Engineer: The target is an integrase from Pseudonocardiaceae, possibly just one domain of it.

Target sequence: MTQPQRDRLAEQQAQLLRALLADGPPPPGFDPRRLDVEATALRSKRRRVVAMIQPDVCTDLEDRFVPLFAEYARAHPRTVGSRAREDAAGFVEWLRENGHLPRVKWWRRRATKSR

Starting minibinder: GKLSPEELREAFRELFKQLRKIIATEPDPEKAIRRLRKLVEKFQKAVEEAIEGGKIDPAVLEEFEKYLEGEEED

Predicted complex (target, then binder):
């Protein structure tokens, strides 16, 4: 019957989008290595925008920024219509929830603002 | 004429080529994601219309589904 076949094709296409955008498993018929390259490129675009919005966080994380953002981005796909500031805020909140941000001291915040 | 299994496989390869082009050329992540979703949606509609129009035989679709499993065809 054409309906079950149509459902399988639609599911493969949904799997393709999930693999690219939401850390889903690669669908059959597509090279997993090439999909991973593209999914990584998409997450890197998000990372670069977040770095522009939250430069102090990126500085504080140093060499941990890239892998931590990759972890966050895999678990938190960007929804249609969401804004870059919301993505950046979500990353900061995720870092805080997972103990990756240092506790901000009142004197340190004032010293940062004086620059 | 009706689409062969090879023509359907080529259509999926072209889809991925177009997805890669968007990813390579669109720097804005939100716009890239939006364009990718629209491309996949258009491709899905085109395949559905081809099935409804009788351009894809059910037997061809079954053979293509075996290809999608990533196995060799007998």
């Amino acid at each position: 019957m054409t309906q079950p076949q149509r459902d399988r094709l639609a599911e493969q296409q949904a799997q393709l989008l999930r693999a690219l955008l939401a850390d889903g498993p690669p669908p059959p018929g597509f090279d997993p290595r090439r999909l991973d390259v593209e999914a990584t490129a998409l997450r890197s675009k998000r990372r670069r925008v977040v770095a522009m919005i939250q430069p102090d966080v990126c500085t504080d994380l140093e060499d941990r920024f890239v892998p931590l953002f990759a972890e966050y981005a895999r678990a938190h796909p960007r929804t249609v219509g969401s804004r870059a500031r919301e993505d950046a805020a979500g990353f900061v909140e995720w870092l805080r929830e997972n103990g990756h941000l240092p506790r901000v001291k009142w004197w340190r915040r004032r010293a940062t603002k004086s620059r | 004429g009706k689409l062969s299994p090879e023509e359907l496989r080529e259509a999926f390869r072209e889809l991925f080529k177009q997805l890669r082009k968007i990813i390579a050329t669109e720097p804005d992540p939100e716009k890239a994601i939006r364009r990718l979703r629209k491309l996949v949606e258009k491709f899905q509609k085109a395949v559905e219309e081809a099935i409804e129009g009788g351009k894809i035989d059910p037997a061809v679709l079954e053979e293509f589904e075996k290809y999608l499993e990533g196995e060799e065809e007998d």

How does this design sit?

Analyst: All structures and binding effects here are predicted by computation, not measured. The binder uses three helices. The first lies against target Phe30, Arg34 and Glu38. The second runs from target Lys45 and Arg78 past Leu21 and Leu17 to Leu9, and the third reaches target Gln5, Arg8 and Gly29. This design is our initial baseline, and substitutions always refer to the binder.

Engineer: Take Arg20Asn with Gln44Asn. Arg20 forms a salt bridge with target Glu38 but lies near the like-charged Arg34, while Gln44 touches target Ala10 and Gln13.

Analyst: The modelled interface deteriorates sharply. The variant has no reliable placement on the target, so its contacts cannot be read. Two shorter side chains may fail to reach their partners.

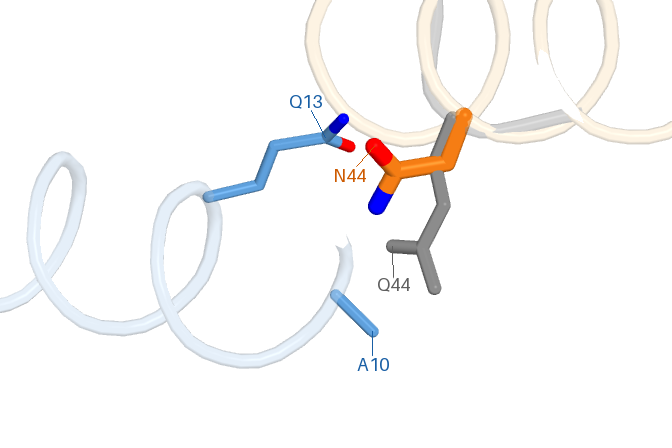
Gln44Asn near target Ala10 and Gln13, overlaid on the earlier pose, with the old side chain gray, the new one orange and target residues blue. Dashes in these pictures mark polar contacts in a single prediction; the text follows the consensus of the predictions, so the two can differ.

Engineer: What about Arg20His with Gln44Phe, replacing the same two residues?

Analyst: The modelled interface improves greatly, and this becomes the baseline. His20 hydrogen-bonds to target Glu38, and Phe44 lies against target Leu9, Gln12 and Gln13. Histidine probably eases repulsion from Arg34 while the phenyl ring buries more surface, though their shares cannot be separated.

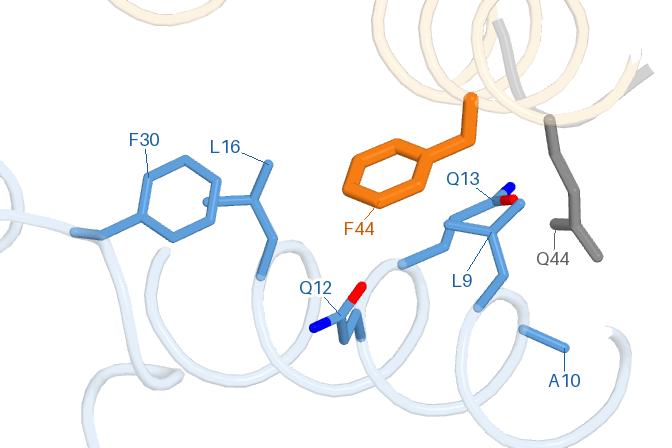
Gln44Phe with target Leu9, Gln12 and Gln13.

Engineer: Next are Pro29Gly and Leu61Asp. Pro29 rests against target Lys45, Arg46 and Val49, and Leu61 grazes target Leu9 and Gln12.

Analyst: There is a large deterioration in the modelled interface. Gly29 only brushes Lys45, while Asp61 hydrogen-bonds to target Gln5. Glycine may cost both packing and rigidity at the start of the second helix.

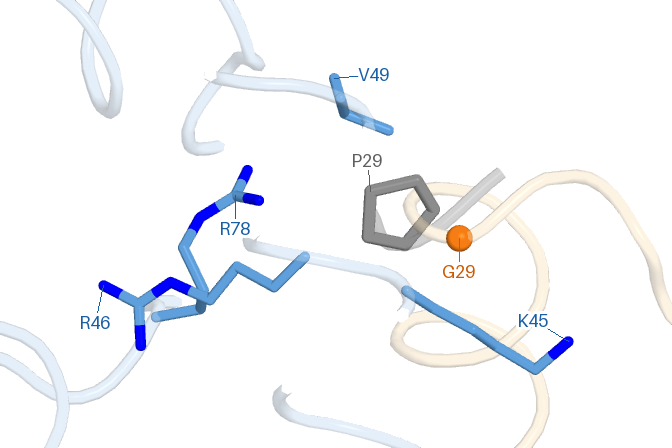
Pro29Gly with target Lys45, Arg46 and Val49.

Engineer: And Glu30Ile with Val40Ile? Glu30 lightly touches target Arg78, Gly81 and Ser82, and Val40 sits on target Leu16 and Leu17.

Analyst: The modelled interface holds about level, so the baseline stays. Ile30 contacts target Arg78 and Val80, and Ile40 adds target Gln13. Binder Arg37 and Phe44 each lose a contact, perhaps offsetting those gains.

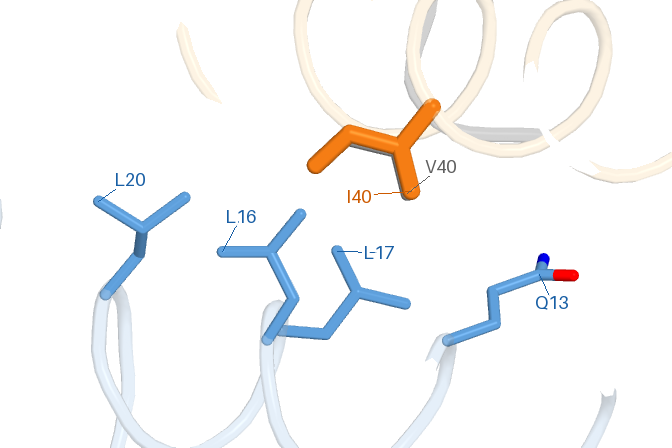
Val40Ile with target Gln13, Leu16 and Leu17.

Engineer: Consider Pro29Arg with Glu41Tyr. Pro29 has its patch around target Val49, and Glu41 just reaches target Gln13.

Analyst: This pair makes the modelled interface deteriorate severely. Arg29 keeps target Lys45 and Arg46 but loses Val49, and Tyr41 remains peripheral. A positive charge beside two basic residues is a plausible cause.

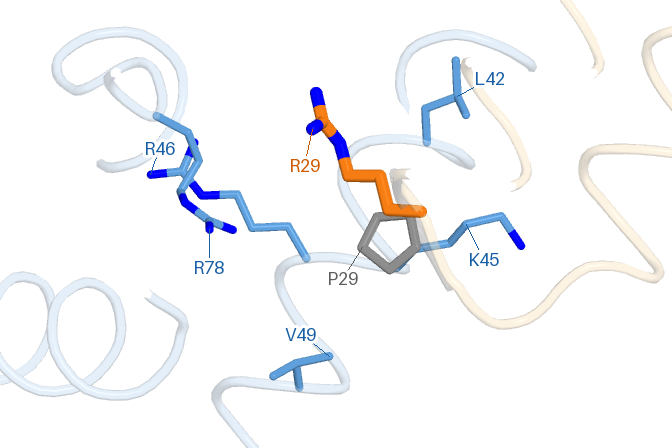
Pro29Arg with target Lys45, Arg46 and Val49.

Engineer: How about Glu26Gln with Glu48Tyr? Glu26, in a loop, makes a backbone hydrogen bond with target Lys45. Glu48 touches target Met1 and Leu9 and pairs with Arg6.

Analyst: The modelled interface is essentially unchanged, and neither is kept. Gln26 retains the backbone bond, which needs no side-chain charge. Tyr48 contacts all three of the old partners, so packing may compensate for the salt bridge.

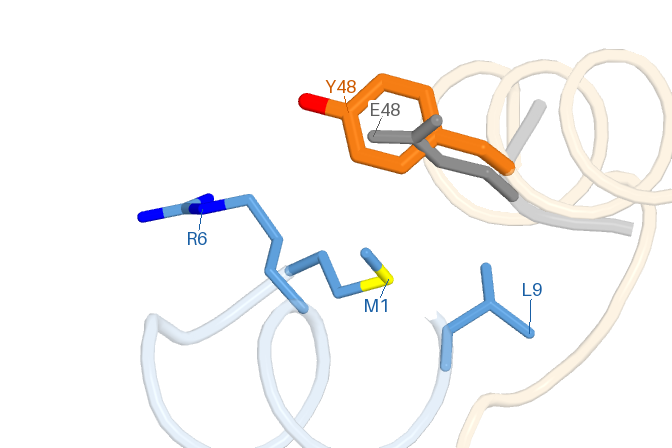
Glu48Tyr with target Met1, Arg6 and Leu9.

Engineer: Then Arg37Asp with Glu48Gln? Arg37 lies against target Leu21 and Val80, and Glu48 has its bridge to target Arg6.

Analyst: Little changes in the modelled interface, and the baseline stands. Asp37 keeps only target Val80, and Gln48 only target Met1, while binder Glu65 picks up a salt bridge with target Arg8. Neither original charge appears essential.

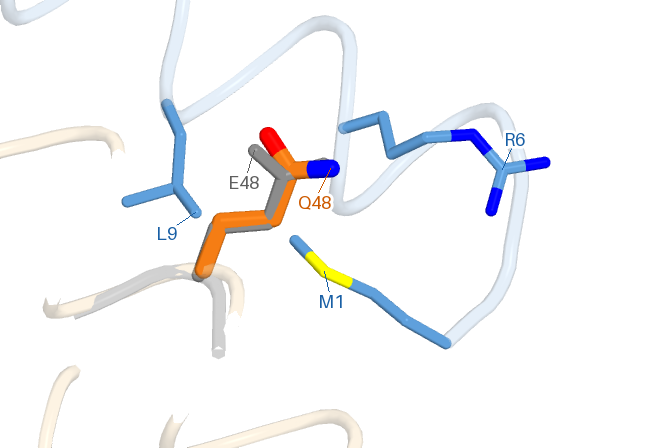
Glu48Gln with target Met1, Arg6 and Leu9.

Engineer: Now Arg13Gly with Phe16Leu. Arg13 has no consistent target contact, while Phe16 meets target Phe30, Arg34 and Leu35.

Analyst: The modelled interface improves, and both substitutions enter the baseline. Leu16 keeps the same partners, and Gly13 grazes target Arg34. Binder Leu15 and Phe44 now reach target Phe30, though Phe44 leaves target Leu9. Less bulk may let the helices settle around Phe30, or removing a positive charge near Arg34 may help.

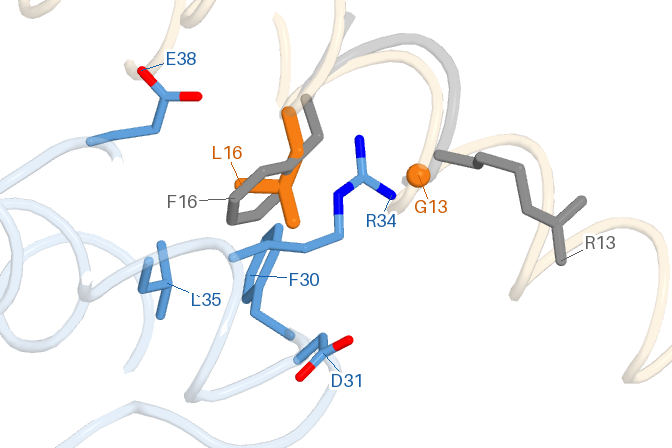
Phe16Leu and Arg13Gly with target Phe30, Arg34 and Leu35.

Engineer: What happens with Phe12Asn and Val40Thr? Phe12 covers target Gly29 and Phe30, and Val40 now touches target Gln13, Leu16 and Leu17.

Analyst: The modelled interface deteriorates. Asn12 keeps both neighbours and hydrogen-bonds to the backbone of target Gly29, but Thr40 retains only target Leu17. Polar groups probably suit these greasy patches poorly.

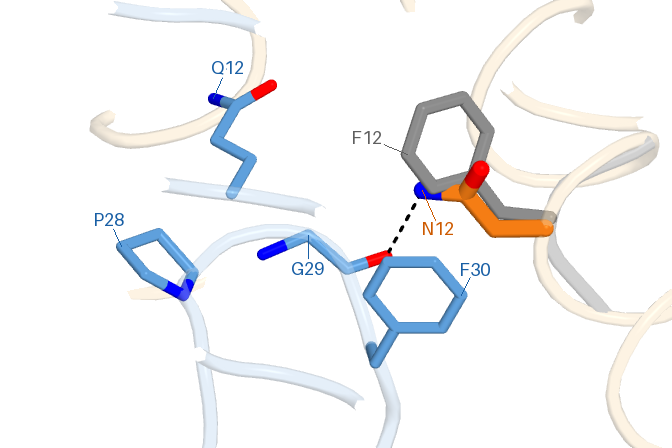
Phe12Asn with target Gly29 and Phe30.

Engineer: Take Glu30Pro with Ile51Val. In this baseline Glu30 touches target Arg78 and hydrogen-bonds to the backbone of target Gly81, while Ile51 contacts target Met1.

Analyst: Here the modelled interface deteriorates markedly. Pro30 keeps Arg78 without the hydrogen bond, and Val51 keeps Met1. The first helix also loses contacts with target Gly29, Phe30 and Leu35. Since isoleucine was tolerated at position 30 earlier, proline's backbone restriction may matter more than the lost acid.

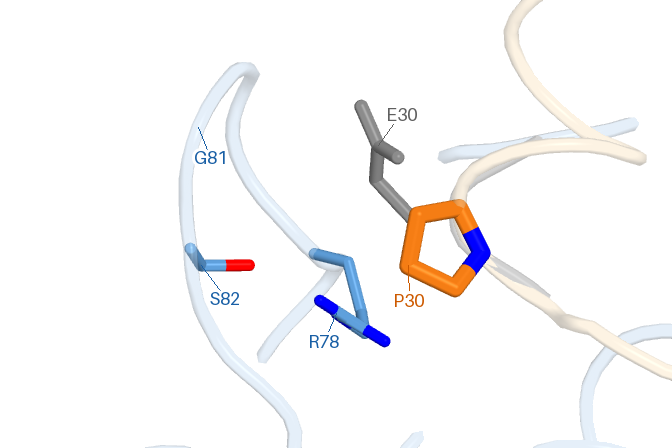
Glu30Pro with target Arg78, Gly81 and Ser82.

Engineer: And Ala32Asn with Phe43Leu? Ala32 sits against target Lys45, and Phe43 only skims target Phe30.

Analyst: The result is a steep deterioration of the modelled interface. Asn32 hydrogen-bonds to Lys45, Leu43 has no lasting target contact, and binder Phe44 loses target Phe30. Asparagine may crowd a tight spot, or Phe43 may brace the neighbouring ring.

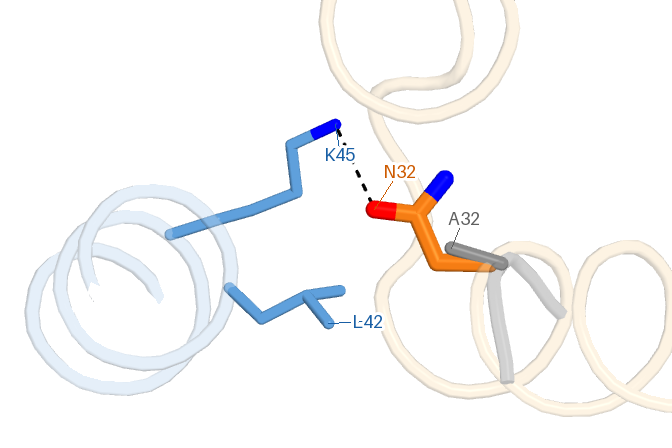
Ala32Asn with target Leu42 and Lys45.

Engineer: Next, Phe44Leu with Glu62Thr. Phe44 spans target Gln12, Gln13 and Phe30, and Glu62 forms a salt bridge with target Arg8.

Analyst: The modelled interface deteriorates heavily. Leu44 reaches only Gln13, and Thr62 trades the salt bridge for a hydrogen bond. Lost ring coverage and lost charge pairing could both contribute.

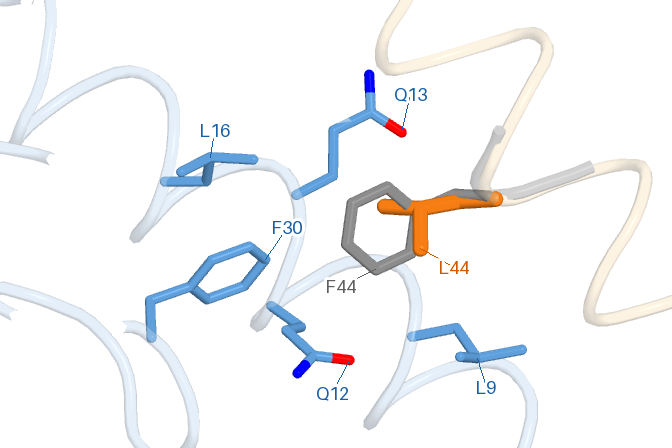
Phe44Leu with target Gln12, Gln13 and Phe30.

Engineer: Suppose Phe44Leu comes with Leu68Met instead. Leu68 lies on target Gly29 and Phe30, the latter shared with binder Phe44.

Analyst: That deteriorates the modelled interface too, though less severely. Leu44 again keeps only target Gln13, and Met68 only target Gly29. Both leave Phe30, which suggests covering it matters, although neither variant isolates position 44.

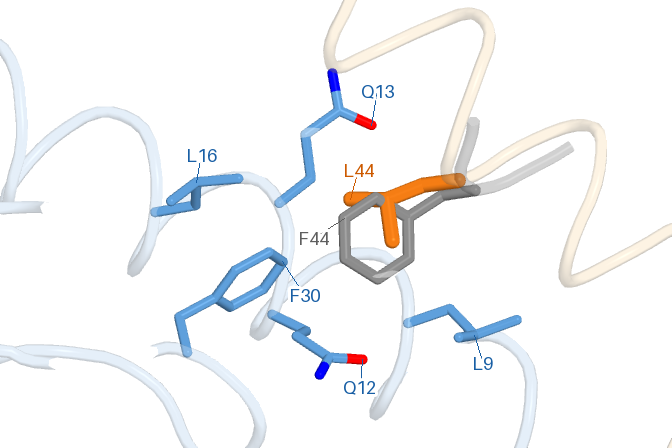
Phe44Leu with target Leu9, Gln13 and Phe30.

Engineer: What of Phe12Leu with Phe43Val? Phe12 rests on target Gly29 and Phe30, and Phe43 is at the edge of that same target ring.

Analyst: The modelled interface deteriorates with this pair. Leu12 hardly reaches Phe30, and Val43 has no regular target partner. Being hydrophobic seems insufficient here, and the broad aromatic shape may be needed.

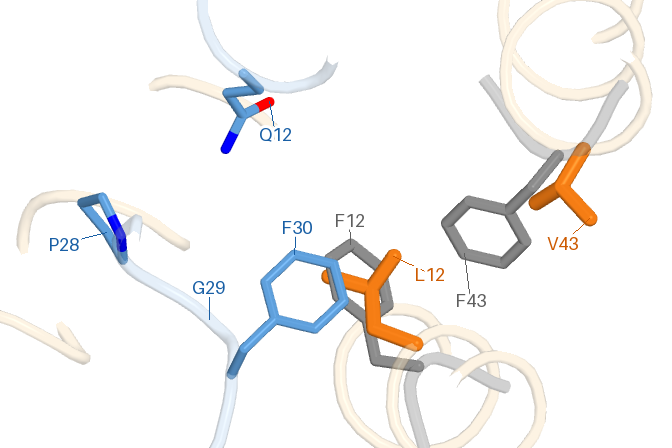
Phe12Leu and Phe43Val with target Gly29 and Phe30.

Engineer: Consider Glu26Gln with Glu65Asn. Glu26 has its backbone bond with target Lys45, while Glu65 hydrogen-bonds to target Gln12 and touches target Pro28.

Analyst: The modelled interface stays much the same, and so does the baseline. All those contacts survive, presumably because neutral amides can make them as well.

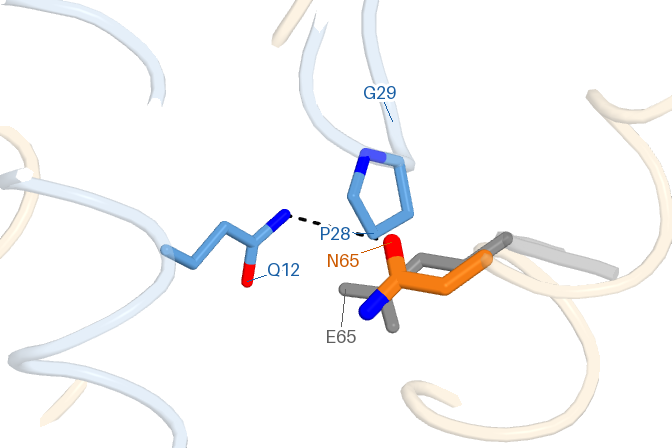
Glu65Asn with target Gln12 and Pro28.

Engineer: How do Pro29Tyr and Glu62Trp fare? Pro29 fits against target Lys45, Arg46 and Val49, and Glu62 pairs with target Arg8.

Analyst: They deteriorate the modelled interface. Tyr29 exchanges target Val49 for Arg78, and Trp62 lies on target Gln5 and Arg8 without a salt bridge. Every replacement for Pro29 loses Val49, suggesting that its compact ring fits best, though each comes with a second substitution.

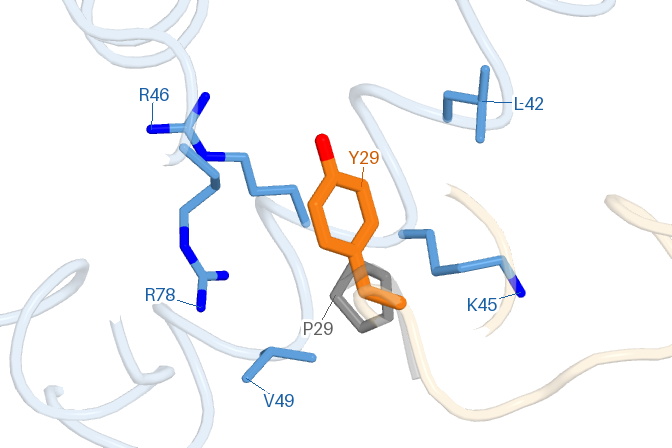
Pro29Tyr with target Lys45, Val49 and Arg78.

Engineer: And Glu30Asp with Leu36Ile? Glu30 contacts target Arg78 and Gly81, and Leu36 sits between target Leu21 and Leu42.

Analyst: The modelled interface deteriorates, even though Asp30 gains a salt bridge with Arg78. Ile36 loses Leu21, and binder Glu62 loses its bridge to target Arg8. Isoleucine's branching near the backbone may fit this leucine patch less well.

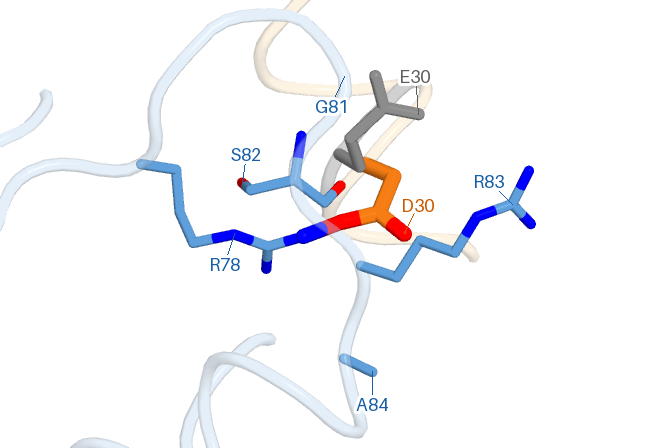
Glu30Asp with target Arg78, Gly81 and Arg83.

Engineer: What about Ala24Val with Glu72Val? Neither original residue keeps a steady contact with the target.

Analyst: The modelled interface deteriorates. Neither valine makes a steady contact either, so the contacts do not explain the result. Valine's weaker helix preference is one possibility.

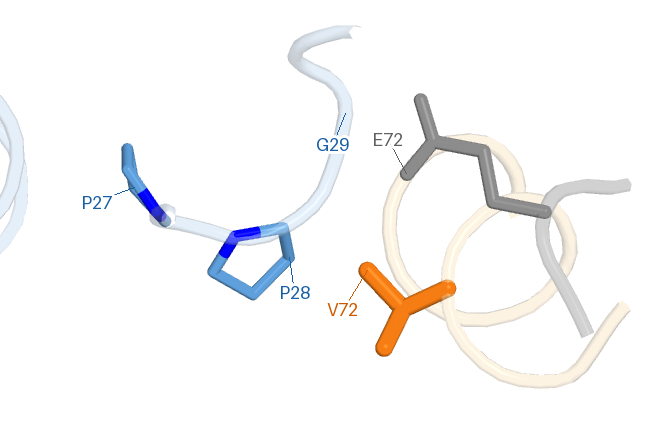
Glu72Val with target Pro27, Pro28 and Gly29, the old binder overlaid on the new pose.

Engineer: Which design comes out best overall?

Analyst: The one carrying Arg13Gly, Phe16Leu, Arg20His and Gln44Phe. Its modelled interface is greatly improved over the start and is confidently predicted.

Final sequence: GKLSPEELREAFGELLKQLHKIIATEPDPEKAIRRLRKLVEKFFKAVEEAIEGGKIDPAVLEEFEKYLEGEEED

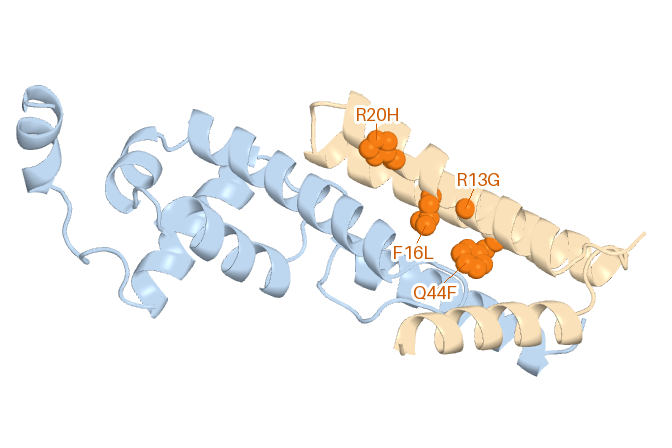
The whole final complex, with the target pale blue, the binder pale orange and side chains that differ from the start as orange spheres.

Engineer: So what does this target want from a binder?

Analyst: Because the substitutions come in pairs, individual preferences are inferences. The predictions favor a hydrophobic cluster around target Phe30, with aromatic rings at binder positions 12 and 44, leucines at 15, 16 and 68, and Phe43 alongside. They also favor Leu36 and either valine or isoleucine at 40 against the target's leucines, with compact Pro29 and Ala32 beside target Lys45.

Among polar contacts, the predictions favor binder His20 facing target Glu38 and Glu62 facing target Arg8. Binder positions 26, 37, 48 and 65 tolerate losing their original charges. They disfavor smaller replacements for the aromatic rings, polar groups on the leucine patch, proline at binder position 30 and, probably, positive charges beside target Arg34, Lys45 and Arg46. A new hydrogen bond or salt bridge is not enough when packing is lost to get it.